Side-chain recognition between a minibinder and a Streptomyces helix-hairpin-helix protein

The surface covered by the starting binder was a largely nonpolar patch of helix and proline-rich loop, with arginine along one edge. It belonged to a helix-hairpin-helix domain-containing protein from the Streptomyces griseus group, and the binder was a two-helix miniprotein of 65 residues. All structures and binding outcomes described here were computed, and none was measured.

Target sequence: MPPSSFPSPGAAGRIVVDVSGKVHRPGVQSLPAGSRVADALRAAGGVRAGTDVTGLNRARVLMDGEQVAVGLPQAAPGTAGGAAGAPGSSGPAAPLSLSAATKEQLETLPGVGPVLAQHIIDHRTENGGFRSVDELRQVNGIGDRRFAVLRPLVQP

Starting binder sequence: SEAARAMAEYMQMGRRYMQLLEISEEVERNYDPNSPADRASRRNLKRMERRMERQLEEFAKEHLD

Predicted complex (target, then binder):
């Protein structure tokens, strides 16, 4: 049995965040620096079933001393800049339009980086948009597996 | 909204799946059929791929259409 856990020499340090609201174990969590909101939620036992997580960006990197509020119906008070806070959108409410999406929006798709996003834009420029989602298969770098993942996330 | 949350969750699952595929491609590229470790790694990765593919498909049907 190893005598004790050795602190990771590569860790920049730990942060402390407060997870509140509709999670199984609300409270203060200690996480490695660079952890994301999703990691804090997992440490809090996960989000309760049926919870509305509108406005919660689970991919965002946490800051030390931050509070993560889950499933609360009110605006996020204490956000710097006040009304400039997130309007409660952590992802698109509908599939992303291939014909209208910006390069930055395309880059939010799983497995789509700057190069592939540009290939999608090049395809729509050359063809005057997308007629169907199936046209993604014709974009350089999109094979069957990637297409299958992207299909429910996009629309023409 | 619930639709936006479901979409964001599917996207997270998709990103993890894409990372798995990148690892699988490297394993296939360097695969040594005479290595028991390579054979085991390949089997485990293929099992994980099938599981995640099913989870993505089922999630999309239940929450995205």
């Amino acid at each position: 049995m190893p005598p004790s856990s050795f602190p990771s020499p590569g860790a920049a340090g730990r942060i402390v965040v407060d997870v509140s609201g509709k999670v199984h174990r609300p409270g203060v969590q200690s996480l490695p620096a660079g952890s994301r909101v999703a990691d804090a939620l997992r440490a809090a036992g996960g989000v309760r079933a049926g919870t509305d997580v509108t406005g919660l960006n689970r991919a965002r990197v946490l800051m030390d001393g931050e509070q993560v509020a889950v499933g609360l119906p009110q605006a996020a008070p204490g956000t710097a800049g006040g009304a400039a806070g997130a309007p409660g959108s952590s992802g698109p409410a509908a599939p992303l339009s291939l014909s209208a999406a910006t390069k930055e929006q395309l880059e939010t798709l799983p497995g789509v980086g700057p190069v592939l996003a540009q290939h999608i834009i090049d395809h729509r420029t050359e063809n005057g948009g997308f007629r169907s989602v199936d046209e993604l298969r014709q974009v350089n770098g999109i094979g069957d597996r990637r297409f299958a993942v992207l299909r429910p996330l996009v629309q023409p | 909204s619930e639709a936006a949350r479901a979409m964001a969750e599917y996207m997270q699952m998709g990103r993890r799946y894409m990372q798995l595929l990148e690892i699988s491609e490297e394993v296939e590229r360097n695969y040594d059929p005479n290595s028991p470790a390579d054979r085991a790694s390949r089997r485990n990765l293929k099992r994980m791929e099938r599981r995640m593919e099913r989870q993505l498909e089922e999630f999309a049907k239940e929450h995205l259409d």

The binder's first helix lay against target Pro110, Val149, Pro152 and Leu153, while its second presented glutamates to target Arg145. Each variant was made from, and compared with, the best design so far, called the baseline.

1. The first variant had valine in place of Tyr10, a binder residue that packed against target Val149, Pro152 and Leu153 and hydrogen-bonded to the Val149 backbone. The predicted effect on binding was strongly unfavorable, and the baseline stood. No reliable bound arrangement emerged. Valine is short and has no hydroxyl, so it could probably replace neither the ring's broad nonpolar contact nor its hydrogen bond.

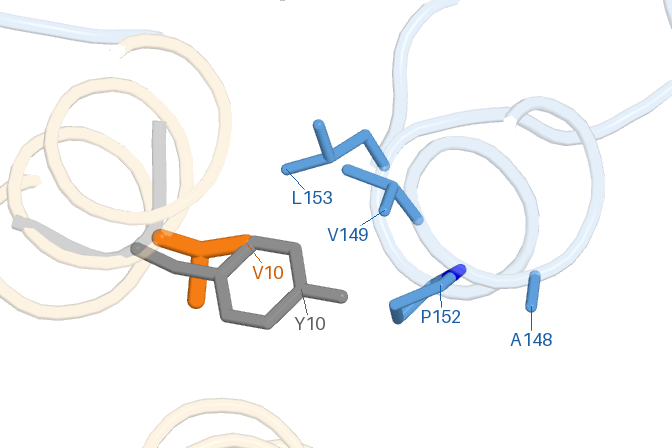
Valine in place of Tyr10, superimposed on the earlier pose near target Val149, Pro152 and Leu153, with the old side chain gray, the new one orange and target residues blue. Here and below, any dashes link polar atoms that lie close in one sampled model; some don't hold up in repeat predictions, and the text doesn't count them.

2. Histidine was put in place of Ser41, which lay in the binder's second helix without a lasting target contact. Under this substitution, predicted affinity went up, and the variant became the baseline. His41 hydrogen-bonded to the backbone of target Arg14 and packed on target Ile15. Binder Gln19 and Asn44 gained hydrogen bonds to the target's Val28 backbone and Asp64, respectively, and binder Met11 reached target Pro92, although binder Met7 left target Ala94. The larger, polar ring apparently spanned a gap that serine could not, helping to attach the binder to the target's strands.

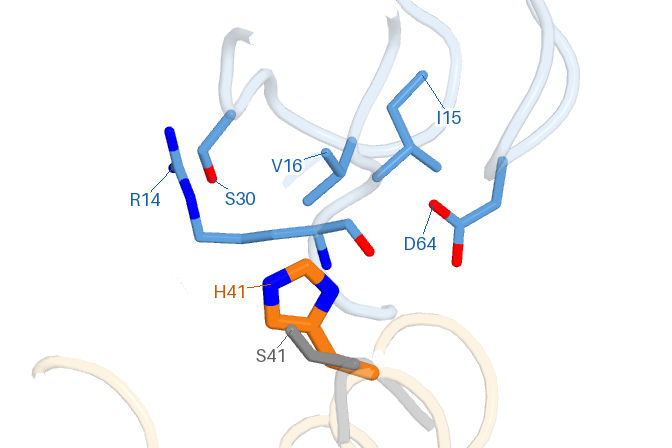
Histidine in place of Ser41 near target Arg14, Ile15 and Asp64, with the old binder superimposed on the new pose.

3. This variant combined aspartate in place of Glu2 with tyrosine in place of Ile23. Binder Glu2 had no regular partner, and Ile23 only grazed target Val28 and Gln29. Against the baseline, predicted binding was about equivalent, and neither substitution was kept. Asp2 remained free, while Tyr23 packed on target Val16. An added aromatic contact thus brought no evident benefit in this pairing.

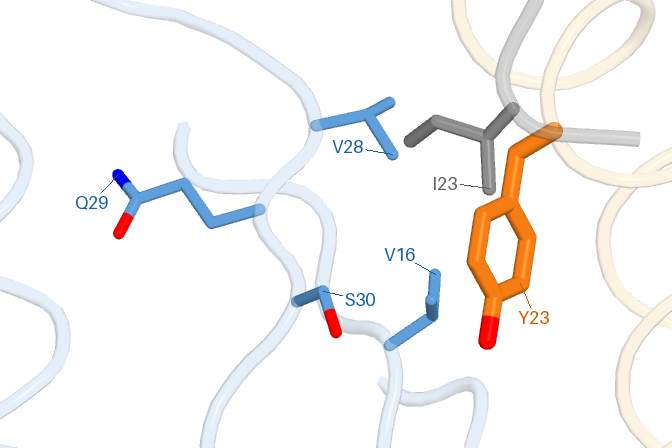
Tyrosine in place of Ile23 beside target Val16, Val28 and Gln29.

4. Valine was introduced in place of both Glu49 and Leu56. Binder Glu49 formed a salt bridge with target Arg145, and Leu56 lightly touched target Val149. The models marked the pair as a loser for binding, and it was discarded. Both valines barely reached those same partners. Binder Tyr17 lost a hydrogen bond to Arg145, though binder Lys46 also moved away from that like charge. The missing salt bridge was a plausible cause, but valine also suits helices poorly, and the two substitutions were not separated.

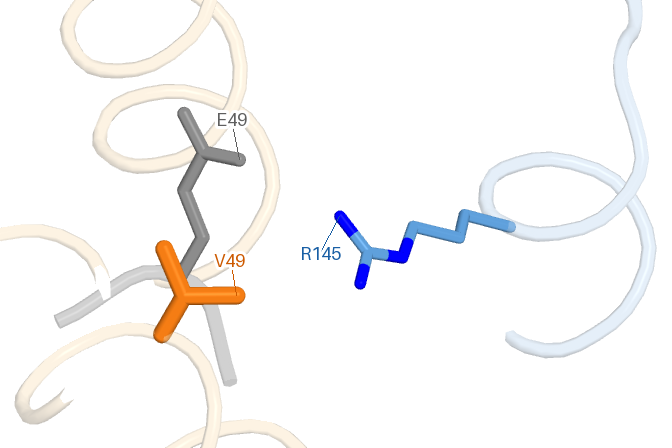
Valine in place of Glu49 beside target Arg145.

5. The next variant carried arginine in place of Tyr10 and proline in place of Arg15. Binder Tyr10 rested on the patch around target Val149, while Arg15 packed on target Pro110 and hydrogen-bonded to the backbone of target Thr108. The modelled grip on the target loosened greatly, and the baseline was retained. The binder could no longer be placed with confidence. Arginine would bring charge to a nonpolar patch, and proline, lacking an amide hydrogen, would disturb the helix. Either might have sufficed, although the result agreed with variant 1 in suggesting a need for tyrosine.

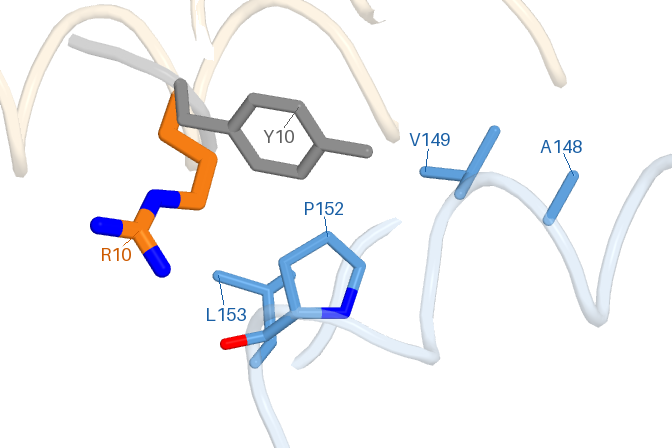
Arginine in place of Tyr10, superimposed on the earlier pose near target Val149, Pro152 and Leu153.

6. Phenylalanine in place of Met18 was paired with glutamate in place of Pro36. Binder Met18 lay against target Pro110, Gly111, Arg146 and Val149, whereas Pro36 had no stable target contact. The computed effect was favorable for binding, and both substitutions were carried forward. Phe18 kept the methionine's partners, Glu36 stayed off the interface, and binder Lys46 no longer sat near target Arg145. A rigid, flat ring may have filled the site better than a flexible chain, but relief of charge repulsion or a change in the second helix could also have contributed.

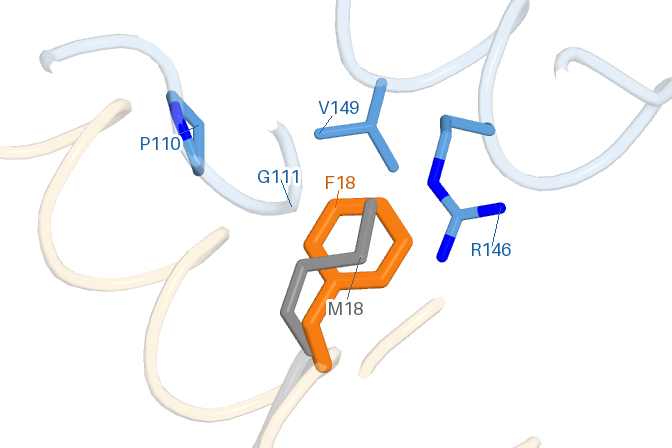
Phenylalanine in place of Met18 among target Pro110, Gly111, Arg146 and Val149.

7. Alanine was placed at the position of Met13, and glutamine in place of Glu53. Binder Met13 had no persistent partner, while Glu53 formed a salt bridge with target Arg145. Under these substitutions, predicted affinity held roughly steady, and the baseline was unchanged. Ala13 brushed target Ala80. Gln53 lost contact, and binder Tyr17 lost its hydrogen bond to Arg145, but binder Gln55 gained one to target Gln67. The Glu53 bridge seemed dispensable, perhaps because binder Glu49 remained to balance the arginine or because the new bond compensated.

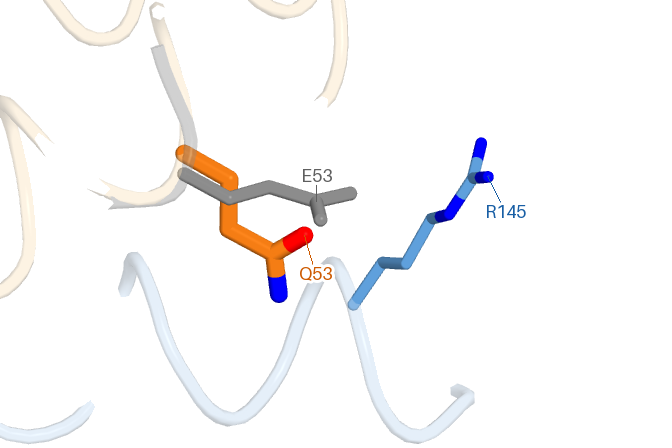
Glutamine in place of Glu53 near target Arg145.

8. A single substitution put phenylalanine in place of Val27, a residue of the binder's first helix that made no steady contact with the target. Relative to the baseline, predicted binding was weaker, and valine was retained. Phe27 did not reach the target either, so the contacts did not explain the loss. The bulky ring may have disturbed the binder's own packing.

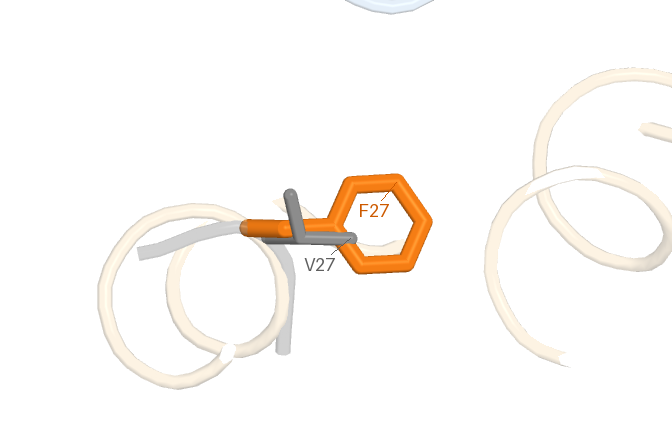
Phenylalanine in place of Val27, with no target residue near enough to be drawn.

9. Proline in place of Glu9 was tested together with phenylalanine in place of Leu20. These binder residues packed on target Gly78 and Val28, respectively. By prediction, the combination counted as a loser for binding and was set aside. Pro9 only skimmed target Ala83, while Phe20 kept Val28 and added target Val16. Contacts formed elsewhere too, but binder Met7 and Ala8 parted from target Pro92 and Ser90. Distortion of the first helix by proline was a reasonable suspect, although the phenylalanine could not be cleared.

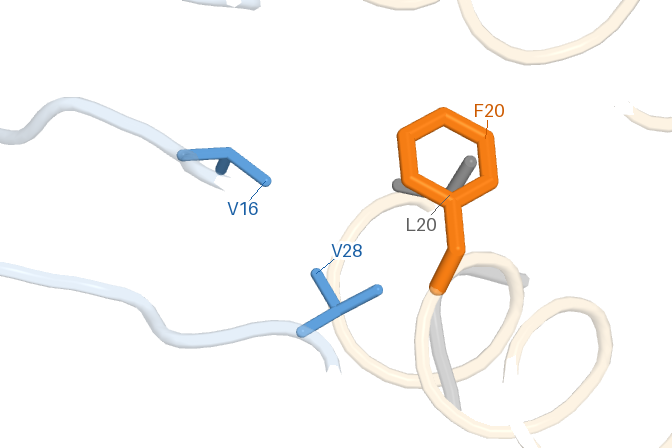
Phenylalanine in place of Leu20 beside target Val16 and Val28.

10. This variant had lysine in place of Ala8 and serine in place of Ala37. Binder Ala8 rested on target Ser90, and Ala37 had no settled contact. The predicted grip neither tightened nor loosened appreciably, so both alanines stayed. Neither new residue engaged the target, and binder Met7 lost target Pro92. These contacts with a loop rich in glycine and alanine, which is likely to be flexible, appeared to contribute little.

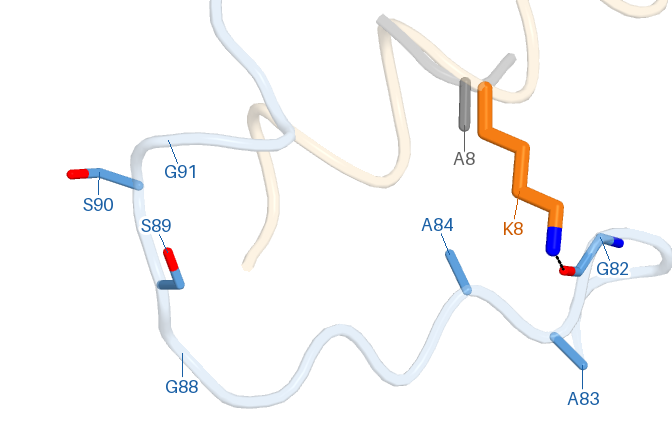
Lysine in place of Ala8 near the target loop containing Gly88, Ser89, Ser90 and Gly91.

11. Tyrosine was put in place of His41, and histidine in place of Glu49. In the baseline, binder His41 packed on target Ile15 and Val16 and hydrogen-bonded to target Asp64, while Glu49 paired with target Arg145. The predicted effect was highly unfavorable for binding, and the variant was dropped. The pose shifted, Tyr41 found no steady partner, and His49 scarcely met Arg145. Binder Gln19 and Leu20 both lost target Val28, and binder Tyr17 lost its bond to Arg145. Two separate attachments had been altered at once, which probably explained the size of the decline but left their shares unknown.

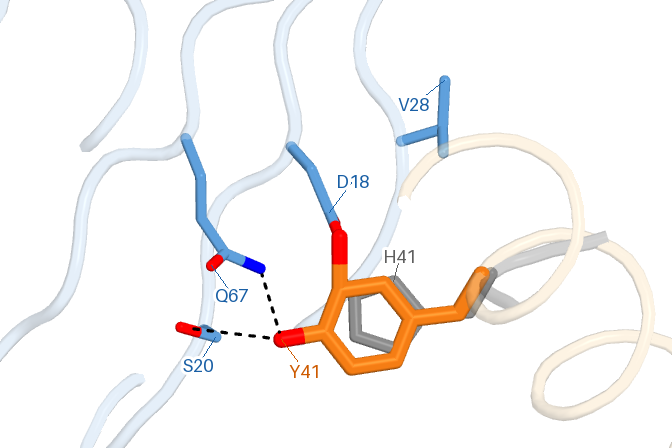
Tyrosine in place of His41, with target Asp18, Ser20, Val28 and Gln67 drawn and the old binder superimposed on the new pose.

12. Isoleucine in place of Gln19 accompanied lysine in place of Leu45. Binder Gln19 hydrogen-bonded to the backbone of target Val28, and Leu45 packed on target Val16. Under this pair, computed affinity went down, and neither substitution was adopted. Each new residue made only glancing contact with the old partner. The binder shifted, and its Ile23 and Met48 came away from target Val16 and Val17. Both substitutions looked mismatched, since isoleucine's side chain cannot hydrogen-bond and lysine carries a charge toward a nonpolar surface.

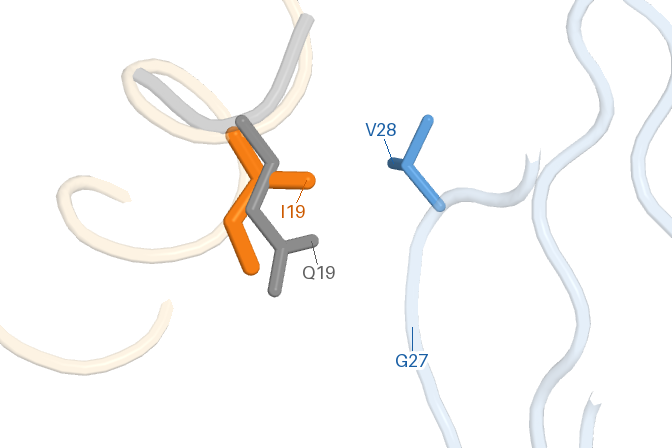
Isoleucine in place of Gln19 near target Gly27 and Val28.

13. The variant contained phenylalanine in place of Glu9 and proline in place of Arg51. Binder Glu9 lay on target Gly78, and Arg51 hydrogen-bonded to the backbone of target Gly65. Compared with the baseline, modelled binding was weaker, and the pair was rejected. Phe9 grazed target Ala75, and Pro51 had no lasting contact. Binder Tyr17 and Glu53 lost target Arg145, binder Met11 traded target Pro92 for Thr108, and binder Arg16 met target Ser20. Proline may have bent the second helix, but both variants lacking Glu9 had fared worse, so its removal could also have mattered.

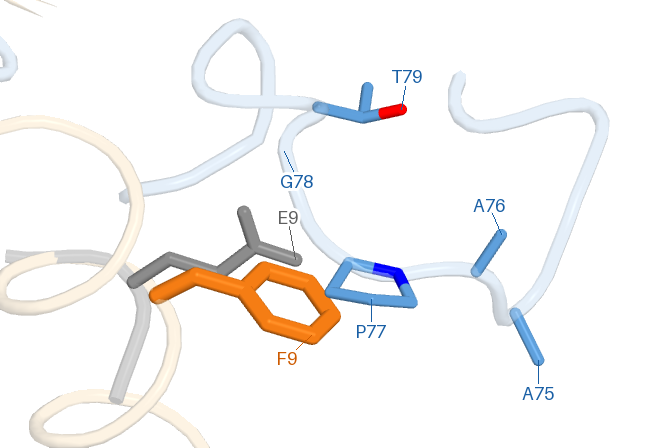
Phenylalanine in place of Glu9 near target Ala75, Pro77 and Gly78.

14. Glutamate was introduced in place of Ala37, and arginine in place of Ala40. Both alanines lay early in the binder's second helix without regular target contacts. The predictions made this pair a winner for binding, and it became the baseline. Neither new side chain engaged the target, so the contacts offered no explanation. Opposite charges about one turn apart can stabilize a helix, and they may have steadied the segment carrying binder His41.

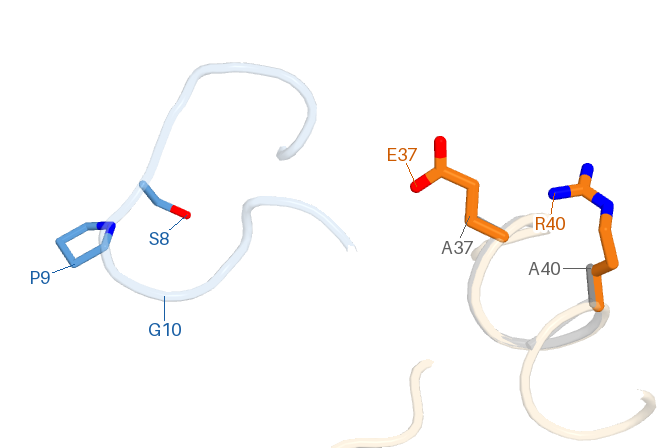
Glutamate in place of Ala37 and arginine in place of Ala40, with target Ser8, Pro9 and Gly10.

15. Lysine was tried in place of Arg15, the binder residue that packed on target Pro110 and hydrogen-bonded to the backbone of target Thr108. The computed grip stayed much the same, and arginine was kept. Lys15 preserved the packing but not the hydrogen bond. The bond therefore seemed to add little, and the long aliphatic stem common to both residues was apparently adequate.

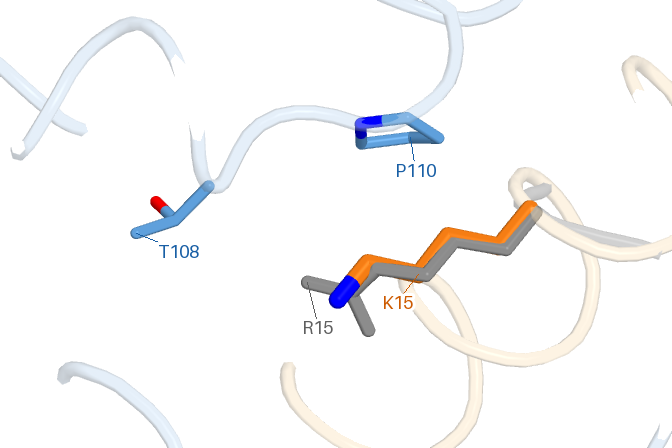
Lysine in place of Arg15 beside target Thr108 and Pro110.

16. Asparagine was put in place of Ala6, which had no sustained contact from its position early in the binder's first helix. The predicted effect was essentially neutral for binding, and the baseline stood. Asn6 also stayed clear of the target, while binder Met7 regained target Ala94. A position outside the interface could presumably accept a small polar side chain at little cost.

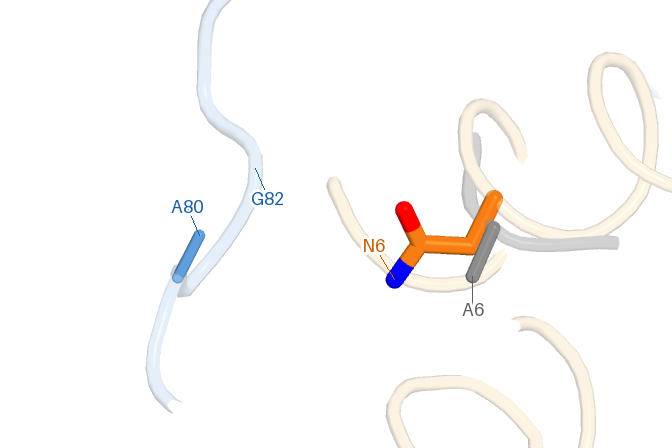
Asparagine in place of Ala6 near target Ala80 and Gly82.

17. Tyrosine in place of Leu21 was combined with glutamine in place of Leu64. These binder leucines packed on target Arg145 and Pro152, respectively. Under the two substitutions, predicted affinity fell sharply, and both were abandoned. Tyr21 still lay on Arg145, now joined by binder Tyr17, but the salt bridge from binder Glu49 disappeared. Gln64 left Pro152 and barely reached target Arg151. The larger ring may have crowded the arginine away from Glu49, while glutamine gave up a nonpolar contact, and either could have dominated.

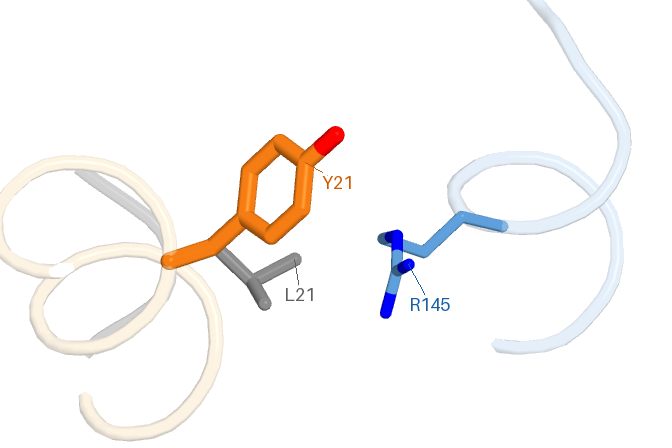
Tyrosine in place of Leu21 beside target Arg145.

18. Arginine was placed at two positions, in place of Ala8 and of His41. Binder Ala8 touched target Ser90, while His41 packed on target Val16 and Asp64 and hydrogen-bonded to the latter. Against the baseline, predicted binding was much weaker, and the variant was not kept. Arg8 had no stable partner. Arg41 hydrogen-bonded to target Ser30 but pressed against the like-charged target Arg14. The pose moved, and despite some new packing, binder Ala4, Met7 and Gln12 lost contacts with target Gly91, Pro92 and Pro26, respectively. Since lysine had been tolerated at position 8, position 41 was the likelier cause. Together with variant 11, this suggested that the site suited histidine's compact ring better than longer side chains.

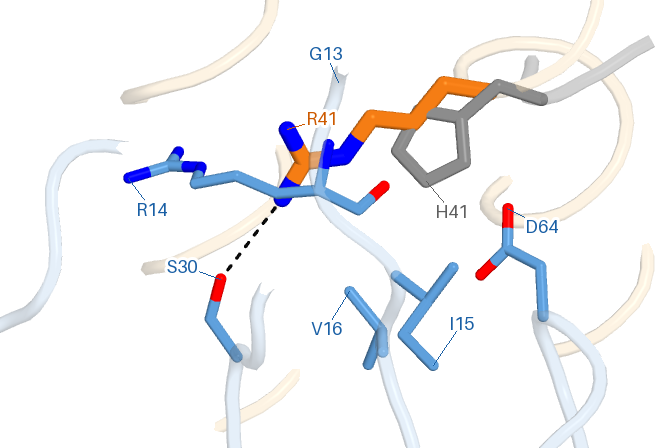
Arginine in place of His41 near target Arg14, Val16, Ser30 and Asp64, with the old binder superimposed on the new pose.

19. Tyrosine was tested in place of His63, a residue near the binder's C terminus with no consistent target contact. The models rated it about neutral for binding, and histidine was retained. Tyr63 packed on target Pro77. Aromatic rings often stack well on proline, but this one belonged to a probably mobile loop, which may have limited the value of the contact.

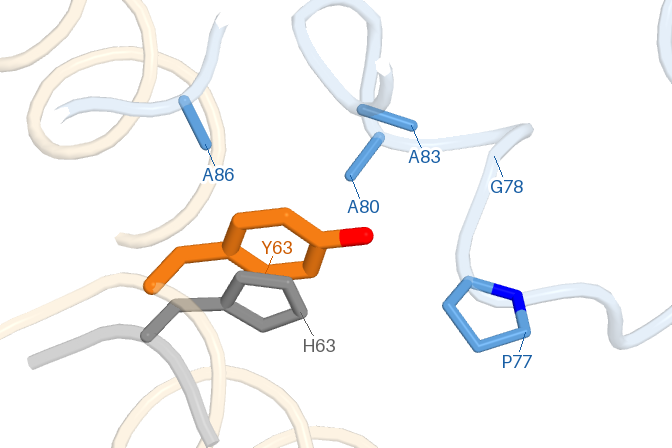
Tyrosine in place of His63 near target Pro77, Gly78 and Ala80.

The best design overall was variant 14, which differed from the start at Phe18, Glu36, Glu37, Arg40 and His41. It was predicted to bind far better than the starting design, and its modelled interface was confident.

Final binder sequence: SEAARAMAEYMQMGRRYFQLLEISEEVERNYDPNSEEDRRHRRNLKRMERRMERQLEEFAKEHLD

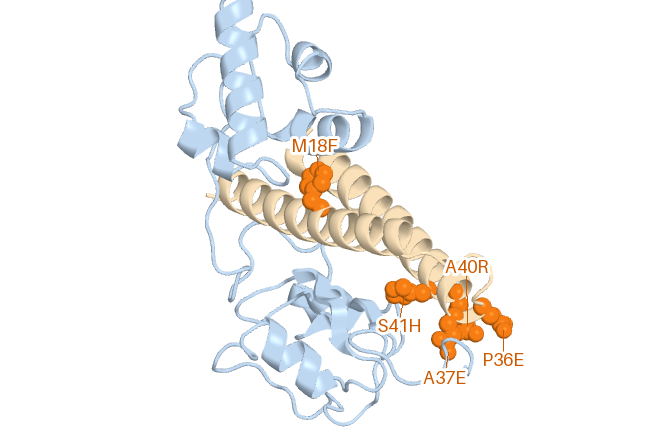
The final complex, with the target pale blue, the binder pale orange and the side chains that differ from the start as orange spheres.

For this target, the predictions favored a binder that covered both the helical patch and the strands. On the patch, they favored tyrosine at binder position 10, packing on target Val149, Pro152 and Leu153 while bonding to the backbone. Phenylalanine at binder position 18 suited the site by target Pro110, and arginine or lysine served at position 15. On the strands, the clearest preference was for histidine at binder position 41, beside target Val16 and Asp64.

Paired substitutions gave less certain support for an acid at binder position 49 facing target Arg145, a hydrogen-bonding glutamine at 19, and leucines at 21, 45 and 64. Glutamate at 37 and arginine at 40 were favored together without touching the target. The predictions argued against removing binder Tyr10, putting bulk at binder position 27, bringing positive charge up to target Arg14, or placing proline within either helix, although the last two were never tested alone. Extra contacts with the target's long loop brought no clear predicted gain.